# A helical minibinder for Neisseria meningitidis glycogen synthase

The target is glycogen synthase from Neisseria meningitidis, and the sequence used here may cover just one domain.

Target sequence: MFCTVSHLRRLKGHDVLLTAFARALAQCPQLRLNIGGSGQEEQRLKQQAADLGITHAVTFLGALQPEAVLDLMRNSDAFVLASRTETFGVVYIEALSQGLPVIATRCGGAESIVSDGNGYLVPVDDDDALADALIKMYEHHSDFEPARLRENCLNEFGENAVIGRLIGIFRQAIAEYGKKIRVKYSGLTKIRTRRRSRRQYKSYGTDSLGASAP

The site combines a long helix, which presents aliphatic and aromatic side chains bordered by charged ones, with neighbouring helices and loops. The binder is a 94-residue minibinder that meets it through helices 1, 3 and 4.

Starting binder sequence: SKEAELRRLLDQAKEVFRSLVDVAPEDRDPDIRAFIRLGGEIVAADSFDIPVEDLEELNDFLDRITKKSKDILIISNSLEFLFLLIQTAMLNVN

Folding the sequences together gives this model.
Amino acid sequence: MFCTVSHLRRLKGHDVLLTAFARALAQCPQLRLNIGGSGQEEQRLKQQAADLGITHAVTFLGALQPEAVLDLMRNSDAFVLASRTETFGVVYIEALSQGLPVIATRCGGAESIVSDGNGYLVPVDDDDALADALIKMYEHHSDFEPARLRENCLNEFGENAVIGRLIGIFRQAIAEYGKKIRVKYSGLTKIRTRRRSRRQYKSYGTDSLGASAP
Amino acid sequence: SKEAELRRLLDQAKEVFRSLVDVAPEDRDPDIRAFIRLGGEIVAADSFDIPVEDLEELNDFLDRITKKSKDILIISNSLEFLFLLIQTAMLNVN
Repeated sequence: MFCTVSHLRRLKGHDVLLTAFARALAQCPQLRLNIGGSGQEEQRLKQQAADLGITHAVTFLGALQPEAVLDLMRNSDAFVLASRTETFGVVYIEALSQGLPVIATRCGGAESIVSDGNGYLVPVDDDDALADALIKMYEHHSDFEPARLRENCLNEFGENAVIGRLIGIFRQAIAEYGKKIRVKYSGLTKIRTRRRSRRQYKSYGTDSLGASAP
Repeated sequence: SKEAELRRLLDQAKEVFRSLVDVAPEDRDPDIRAFIRLGGEIVAADSFDIPVEDLEELNDFLDRITKKSKDILIISNSLEFLFLLIQTAMLNVN
């Protein structure tokens, strides 16, 4: 039983996923896929599943409350999301924290999260590689121990710790942007009228965070 | 070109913002509503010149959202949206 959860937008790659799943299903007729979420692509994706002849094996669950997302993951054997872009991969971390091995794309953020120890990485927009990964996961998902996946995920990524660090990195980048705006527009009178926030504070030990872009 | 990359980043931020709005139903949480309202103003302005104060407020709202929400889709889309806005702003000022 595969699951995926996302807003149903083109950048989430469900079009590629359905094509790959149809090919995998032809080799492994017991495959099942639950798709959580709603969105602009929902009717197009349902039509694609019908055109592929896979509606018996694919279930569109619609928008799910957070508790239902967790229940879906706990009742699944693997998570798959073939996104064209994922900068932080937080949804992959959530699946791993629920003990699911993951199939992800090399889309920007997944490469630092997914490894041989917790899942498979495939190229973006490669339905053949994705189909092969689906078949491989179907045959080998039991080689991934859910308790070990959860433990390793908490040790390496700890959901609150990662998110807290990102919020801090964003704060530093925004402060650097503010400094550059003042230099660039010094002497100009045309400034947005919104009130500035002066939430500036500083830890002397954080200078090694490389969030700034110049 | 720099202009092409700025357009790509901002268009991607708009796409992520649409996803955020669609997964955040009529939520009574005031921080989520404020994040979406302010994000919507930035998206509607369609400008690479993003006020630093708006980014600061979005980050403050997001910090509170991530401490109280269990909705991974709201958290994921909000993080991505703000990241793309920061990238756009930093590229534009450089």

All structures and outcomes here are computed predictions, with no experimental testing behind them. Each round makes substitutions in the best design so far, called the template, and is compared with it.

## Binder helices 1, 3 and 4

Round 1 makes S19A and F83H. Binder Ser19 hydrogen-bonds to and rests against target His7, while binder Phe83 sits among target Thr87, Phe88 and Phe170. The pair is predicted to boost binding and enters the template. Ala19 still touches His7 without the hydrogen bond, and His83 keeps the same neighbours. Binder Glu80 trades its hydrogen bond to Thr87 for a salt bridge with target Arg9. Histidine may suit this partly polar spot, but neither substitution can be credited alone.

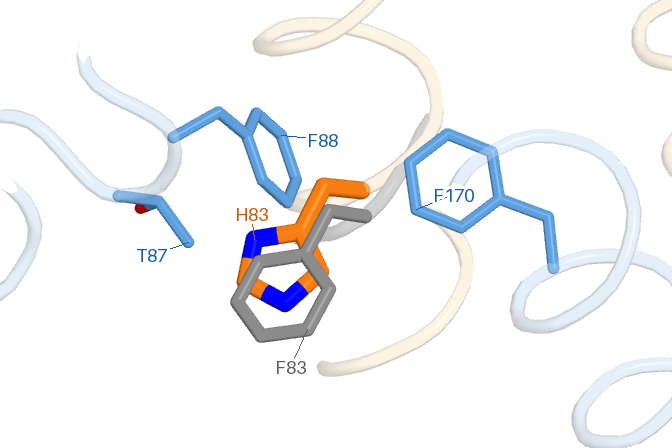
F83H beside target Thr87, Phe88 and Phe170, with the old side chain gray, the new one orange and target residues blue. Each close-up shows one of several predicted models, with close polar atoms joined by dashes; the text counts only contacts that most of the models share.

Round 2 combines Q12F in helix 1, where glutamine touches target Leu11, with D63M in helix 3, where aspartate touches target Ile167. The modelled interface deteriorates sharply, and the binder can no longer be placed reliably. Both changes put hydrophobic groups at polar positions, which may be costly if they remain partly exposed.

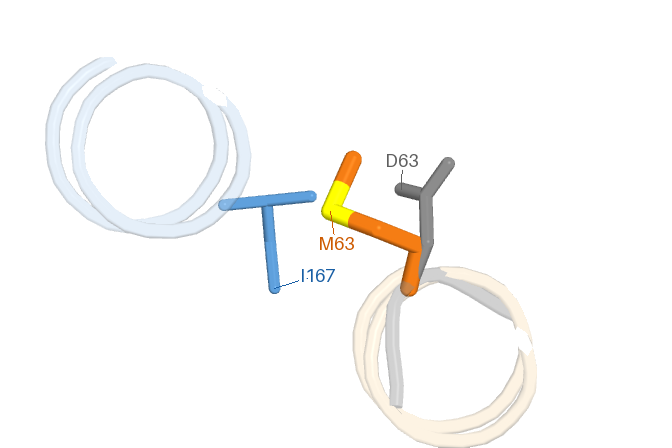
D63M with target Ile167.

In round 3, E15K replaces a glutamate that grazes target Arg9 and Gln40, and L79V replaces a leucine nestled against target Phe88, Leu166 and Phe170. Together they are expected to hurt badly, leaving no dependable model of the complex. Lysine could repel Arg9, and the shorter valine could underfill the hydrophobic patch.

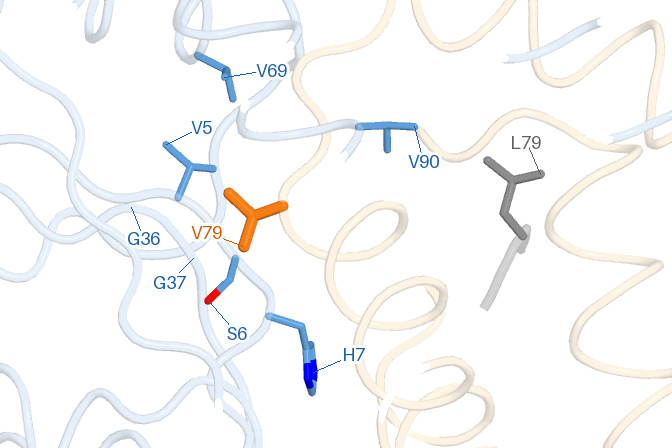
L79V with target residues including Val5, Ser6, His7, Val69 and Val90.

Round 4 tries D22Q and N77Q. Binder Asp22 lies against target His7 and hydrogen-bonds to it, while binder Asn77 only brushes target Arg9. These substitutions are predicted to diminish binding greatly, and the binder's position becomes uncertain. One possible cause is that His7 pairs better with a short carboxylate than with a longer, neutral amide.

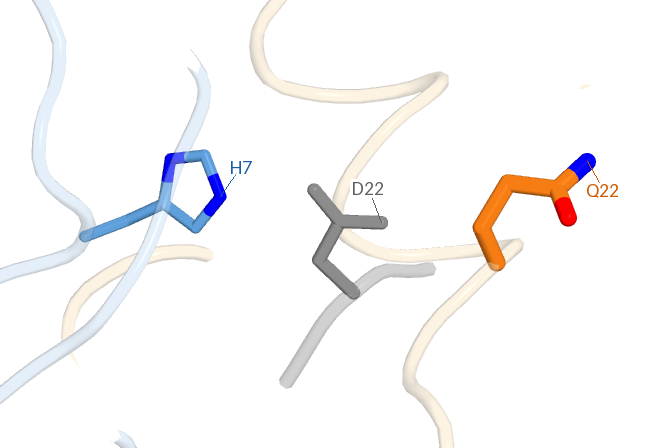
D22Q with target His7.

Round 5 introduces I72F and A89F, toward opposite ends of helix 4. Binder Ile72 contacts target Val90 and Glu94, and binder Ala89 contacts target Tyr177. The modelled interface deteriorates severely, with no trustworthy arrangement to inspect. Either position may lack room for a phenyl ring.

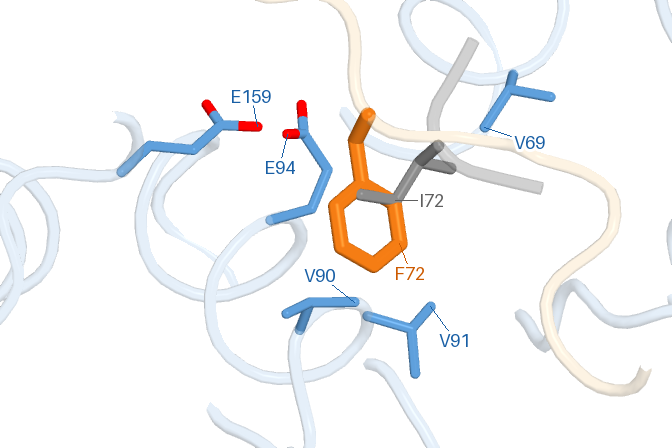
I72F with target Val69, Val90, Val91, Glu94 and Glu159.

Round 6 makes only V93I, at the end of helix 4, where valine fits against target Tyr177, Lys180 and Ile181. The added carbon is expected to hurt a great deal, and the binder has no reliable placement. A tight fit around valine is plausible, though there are no new contacts to confirm it.

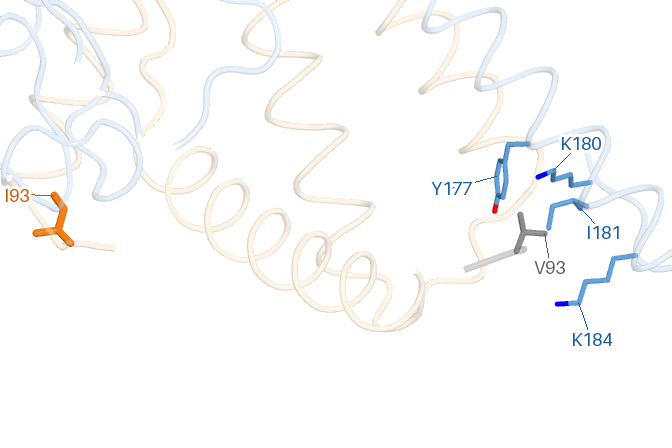
V93I with target Tyr177, Lys180, Ile181 and Lys184.

Round 7 pairs L79Y with N94D. Binder Leu79 contacts target Phe88, Leu166 and Phe170, and the binder's terminal Asn94 hydrogen-bonds to target Lys180. Predicted binding diminishes steeply, and the geometry of the complex is unresolved. Tyrosine may be too large and polar for a patch that fits leucine, although the new charge on Asp94 could also contribute.

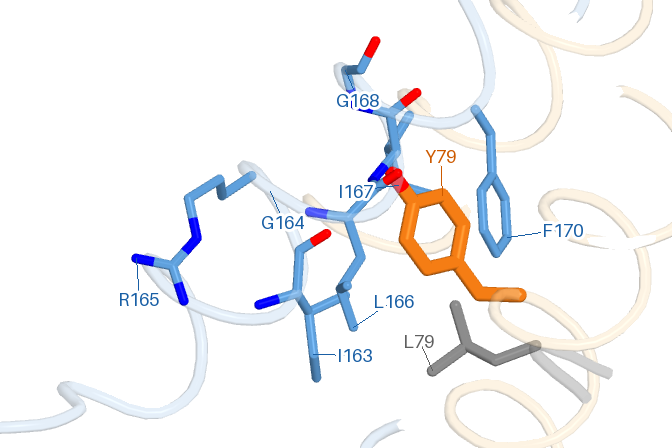
L79Y with target residues including Ile163, Leu166, Ile167 and Phe170.

## Around target Ile167 and Arg9

Round 8 makes P25R, at a loop position with no persistent target contact, and D63E, where aspartate touches target Ile167. The modelled interface improves, and both substitutions are carried forward. Binder Arg25 finds no lasting partner on the target, whereas Glu63 keeps the Ile167 contact and forms a salt bridge with target Arg171. Glutamate's extra reach is a plausible reason, but an indirect effect of P25R cannot be excluded.

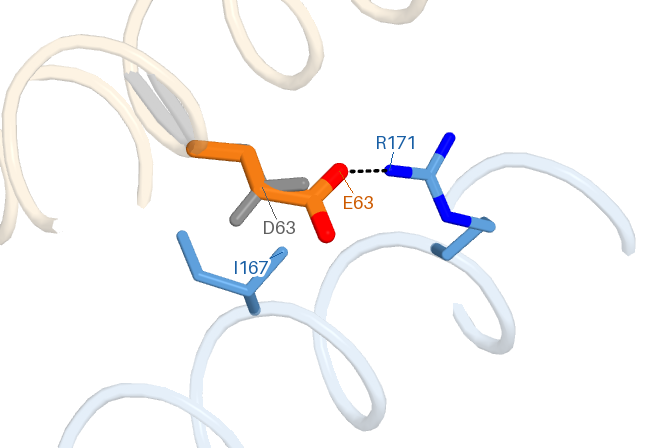
D63E with target Ile167 and Arg171.

In round 9, T66V swaps a hydroxyl for a methyl group where helix 3 meets target Ile163. Predicted binding is essentially unchanged, so the template keeps Thr66. Val66 touches the same residue, while the binder shifts and its Glu15 gains a hydrogen bond to target Gln40. The side chain's shape may matter more here than its polarity.

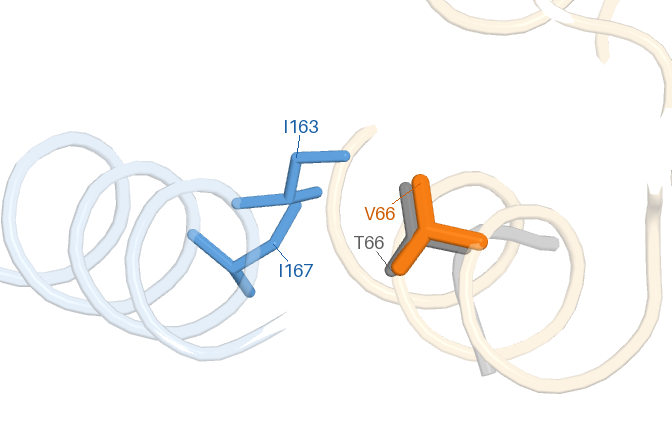
T66V with target Ile163 and Ile167.

Round 10 uses E15D to shorten a helix 1 glutamate that lies along target Arg9. This is expected neither to help nor to hurt, and it is not kept. The binder shifts, its Asp15 forms a salt bridge with Arg9, and its Ala19 also reaches that arginine. Either acid seems acceptable, and an added salt bridge need not bring a net gain.

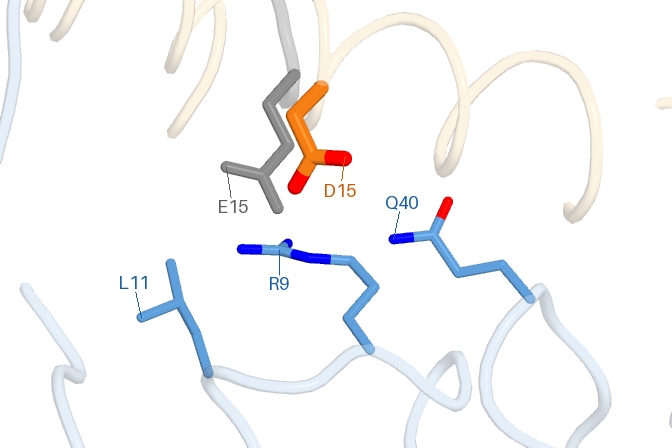
E15D with target Arg9, Leu11 and Gln40.

## Binder helix 2 and the acidic side of helix 3

Round 11 makes R33Y in helix 2, where arginine has no consistent contact with the target. The substitution is predicted to diminish binding drastically, and no credible docking arrangement emerges. The contacts do not explain this result.

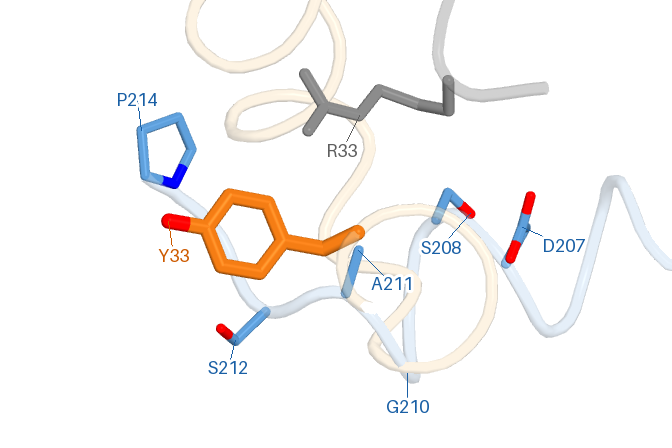
R33Y with target Asp207, Ser208, Gly210, Ala211, Ser212 and Pro214.

Round 12 brings E53F and D60E into helix 3. Binder Glu53 skims target Arg194, and binder Asp60 forms a salt bridge with target Arg171. The modelled interface deteriorates greatly, becoming too uncertain for contacts to be read. An exposed phenylalanine or an acid too long for the bridge could be responsible.

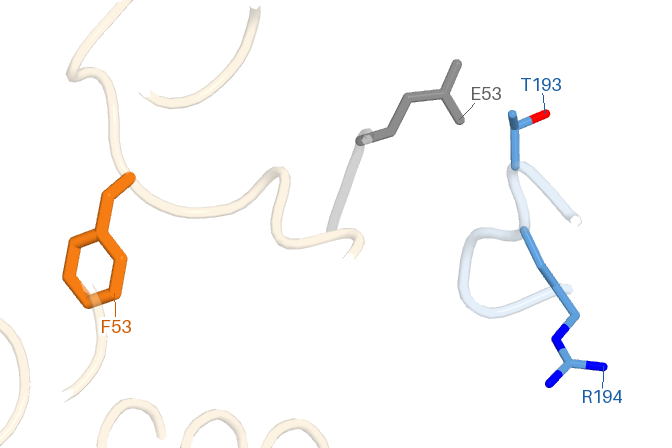
E53F with target Thr193 and Arg194.

Round 13 combines D60E with I72A, changing the aspartate that bridges to target Arg171 and the isoleucine against target Val90 and Glu94. The combination is expected to hurt severely. Binder Glu60 holds no regular target contact, and Ala72 keeps Glu94 but loses Val90. Elsewhere, binder Glu15 bridges to target Arg9 and binder Ser76 touches Val90. These gains apparently cannot offset the lost bridge and packing, whose separate costs are unknown.

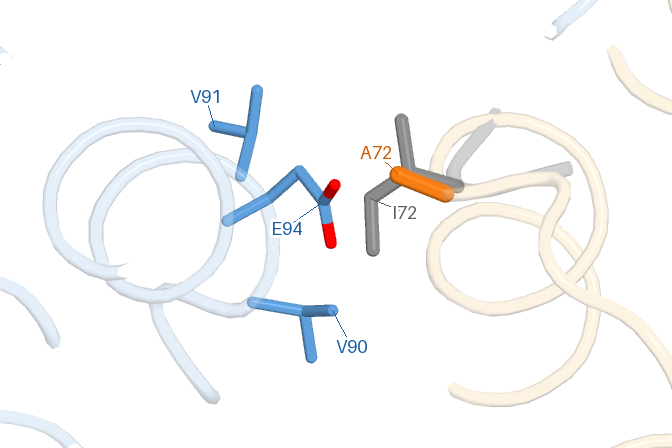
I72A with target Val90, Val91 and Glu94.

Round 14 tries A19G and E63D. Binder Ala19 rests on target His7, and binder Glu63 touches target Ile167 while bridging to Arg171. Predicted binding diminishes, so the template stands. Gly19 scarcely reaches His7, Asp63 retains both interactions, and binder Glu15 gains a hydrogen bond to target Gln40. Because the bridge survives, glycine's reduced packing and poor helix propensity are plausible causes, though the shorter acid may contribute.

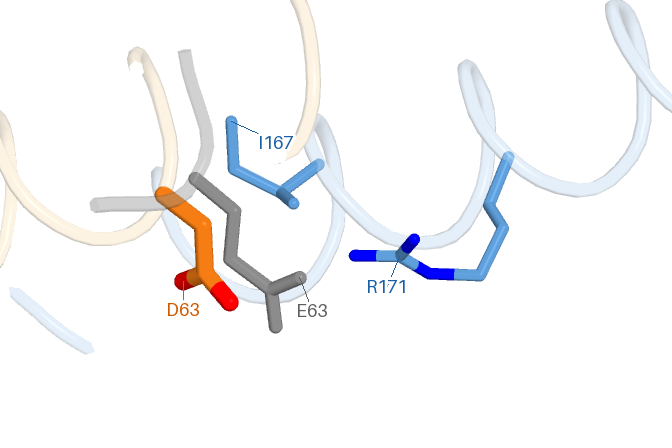
E63D with target Ile167 and Arg171.

## Around target Arg9, Val90 and Arg171

Round 15 makes V16T in helix 1, where valine makes only glancing contact with target Arg9. The change is predicted to boost binding and joins the template. Binder Thr16 hydrogen-bonds to Arg9, and its neighbour Glu15 gains a salt bridge to the same residue. Threonine probably helps by offering the arginine a hydrogen-bond acceptor while keeping valine's shape.

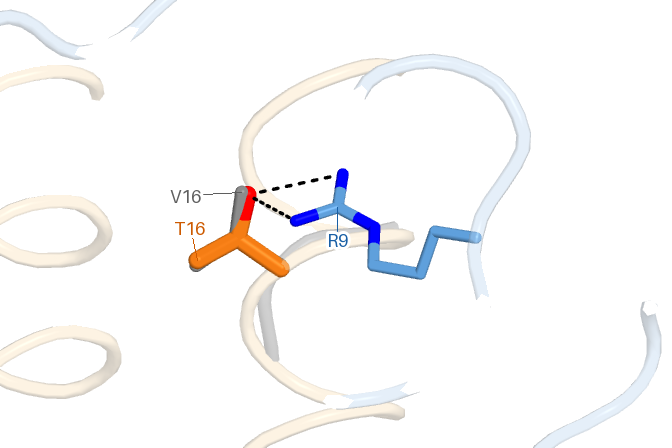
V16T with target Arg9.

Round 16 pairs K70H, at a loop lysine that lightly touches target Pro66, with I72L, at the isoleucine against target Val90 and Glu94. The modelled interface deteriorates sharply. Binder His70 stays at the fringe of Pro66, while Leu72 keeps both partners and adds target Val91. These contacts do not account for the loss, although every replacement of Ile72 has been part of a much poorer variant, which suggests that its shape matters.

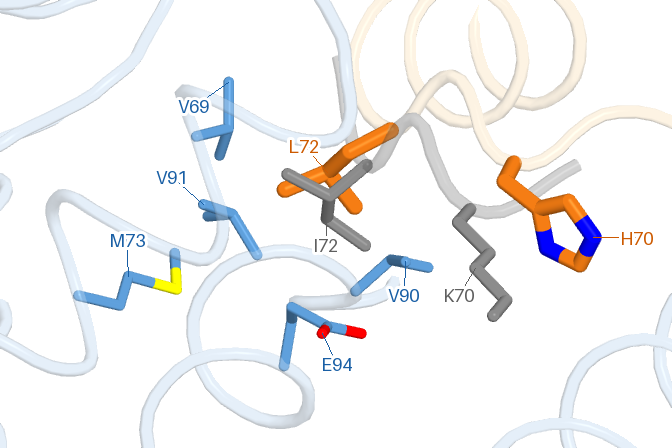
I72L and K70H with target Val69, Met73, Val90, Val91 and Glu94.

Round 17 makes E56F and E63I in helix 3. Binder Glu56 just reaches target Ile174, and binder Glu63 contacts target Ile167 and bridges to Arg171. The pair is expected to hurt and is not kept. Phe56 lies against target Arg171, Ile174 and Ala175, and binder Ile63 and Thr66 touch Ile167, but the salt bridge from position 63 is gone. Binder Asn59 also loses its hydrogen bond to the Ile167 backbone, and binder Leu79 loses target Leu166 and Phe170. The new hydrophobic contacts seem worth less than those they displace.

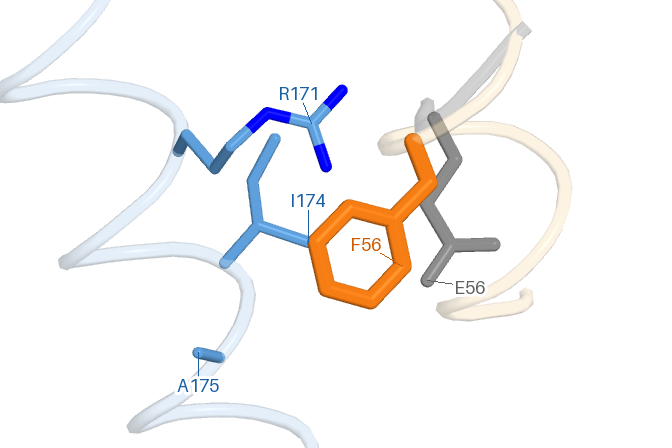
E56F with target Arg171, Ile174 and Ala175.

## The whole interface

The best design is the template from round 15, carrying V16T, S19A, P25R, D63E and F83H. Its modelled interface is confidently placed and greatly improved over the start.

Final binder sequence: SKEAELRRLLDQAKETFRALVDVAREDRDPDIRAFIRLGGEIVAADSFDIPVEDLEELNDFLERITKKSKDILIISNSLEFLHLLIQTAMLNVN

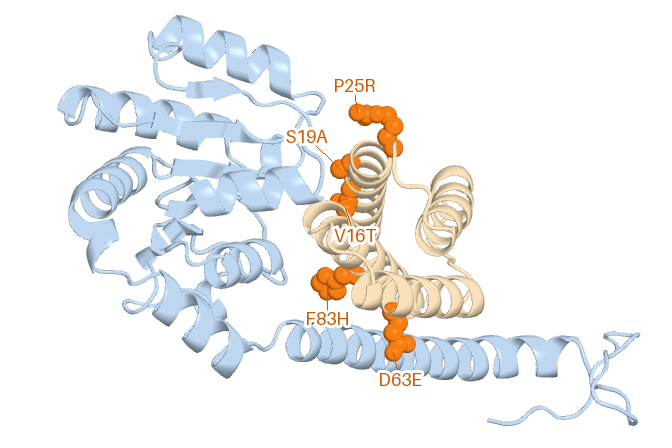
The whole final complex, with the target pale blue, the binder pale orange and side chains that differ from the start as orange spheres.

The predictions favor a closely fitted hydrophobic face along the target's long helix. Binder Leu55, Leu62, Leu79, Leu82 and Ile86 cover target Leu166, Ile167, Phe170 and Ile174, while binder Val52, Ala89, Met90 and Val93 surround target Tyr177. Several of these were never varied, so their role is inferred from contacts. The clearest size preference is for valine over isoleucine at binder position 93. Support for keeping binder Ile72, Leu79, His83 and a small Ala89 comes only from paired substitutions.

Around that face, the predictions favor polar partners for the target's polar groups. Target Arg9 is suited by threonine at binder position 16 and an acid at 15, and target His7 by binder Ala19 and Asp22. Target Arg171 pairs with binder Glu63. Binder Asp60 also appears worth keeping, although its own bridge is absent from the final model.

The predictions argue against resizing the fitted hydrophobic residues, putting glycine at binder position 19, or trading the binder's charged and polar side chains for large hydrophobic ones, even at a position such as Arg33 that has no lasting contact with the target.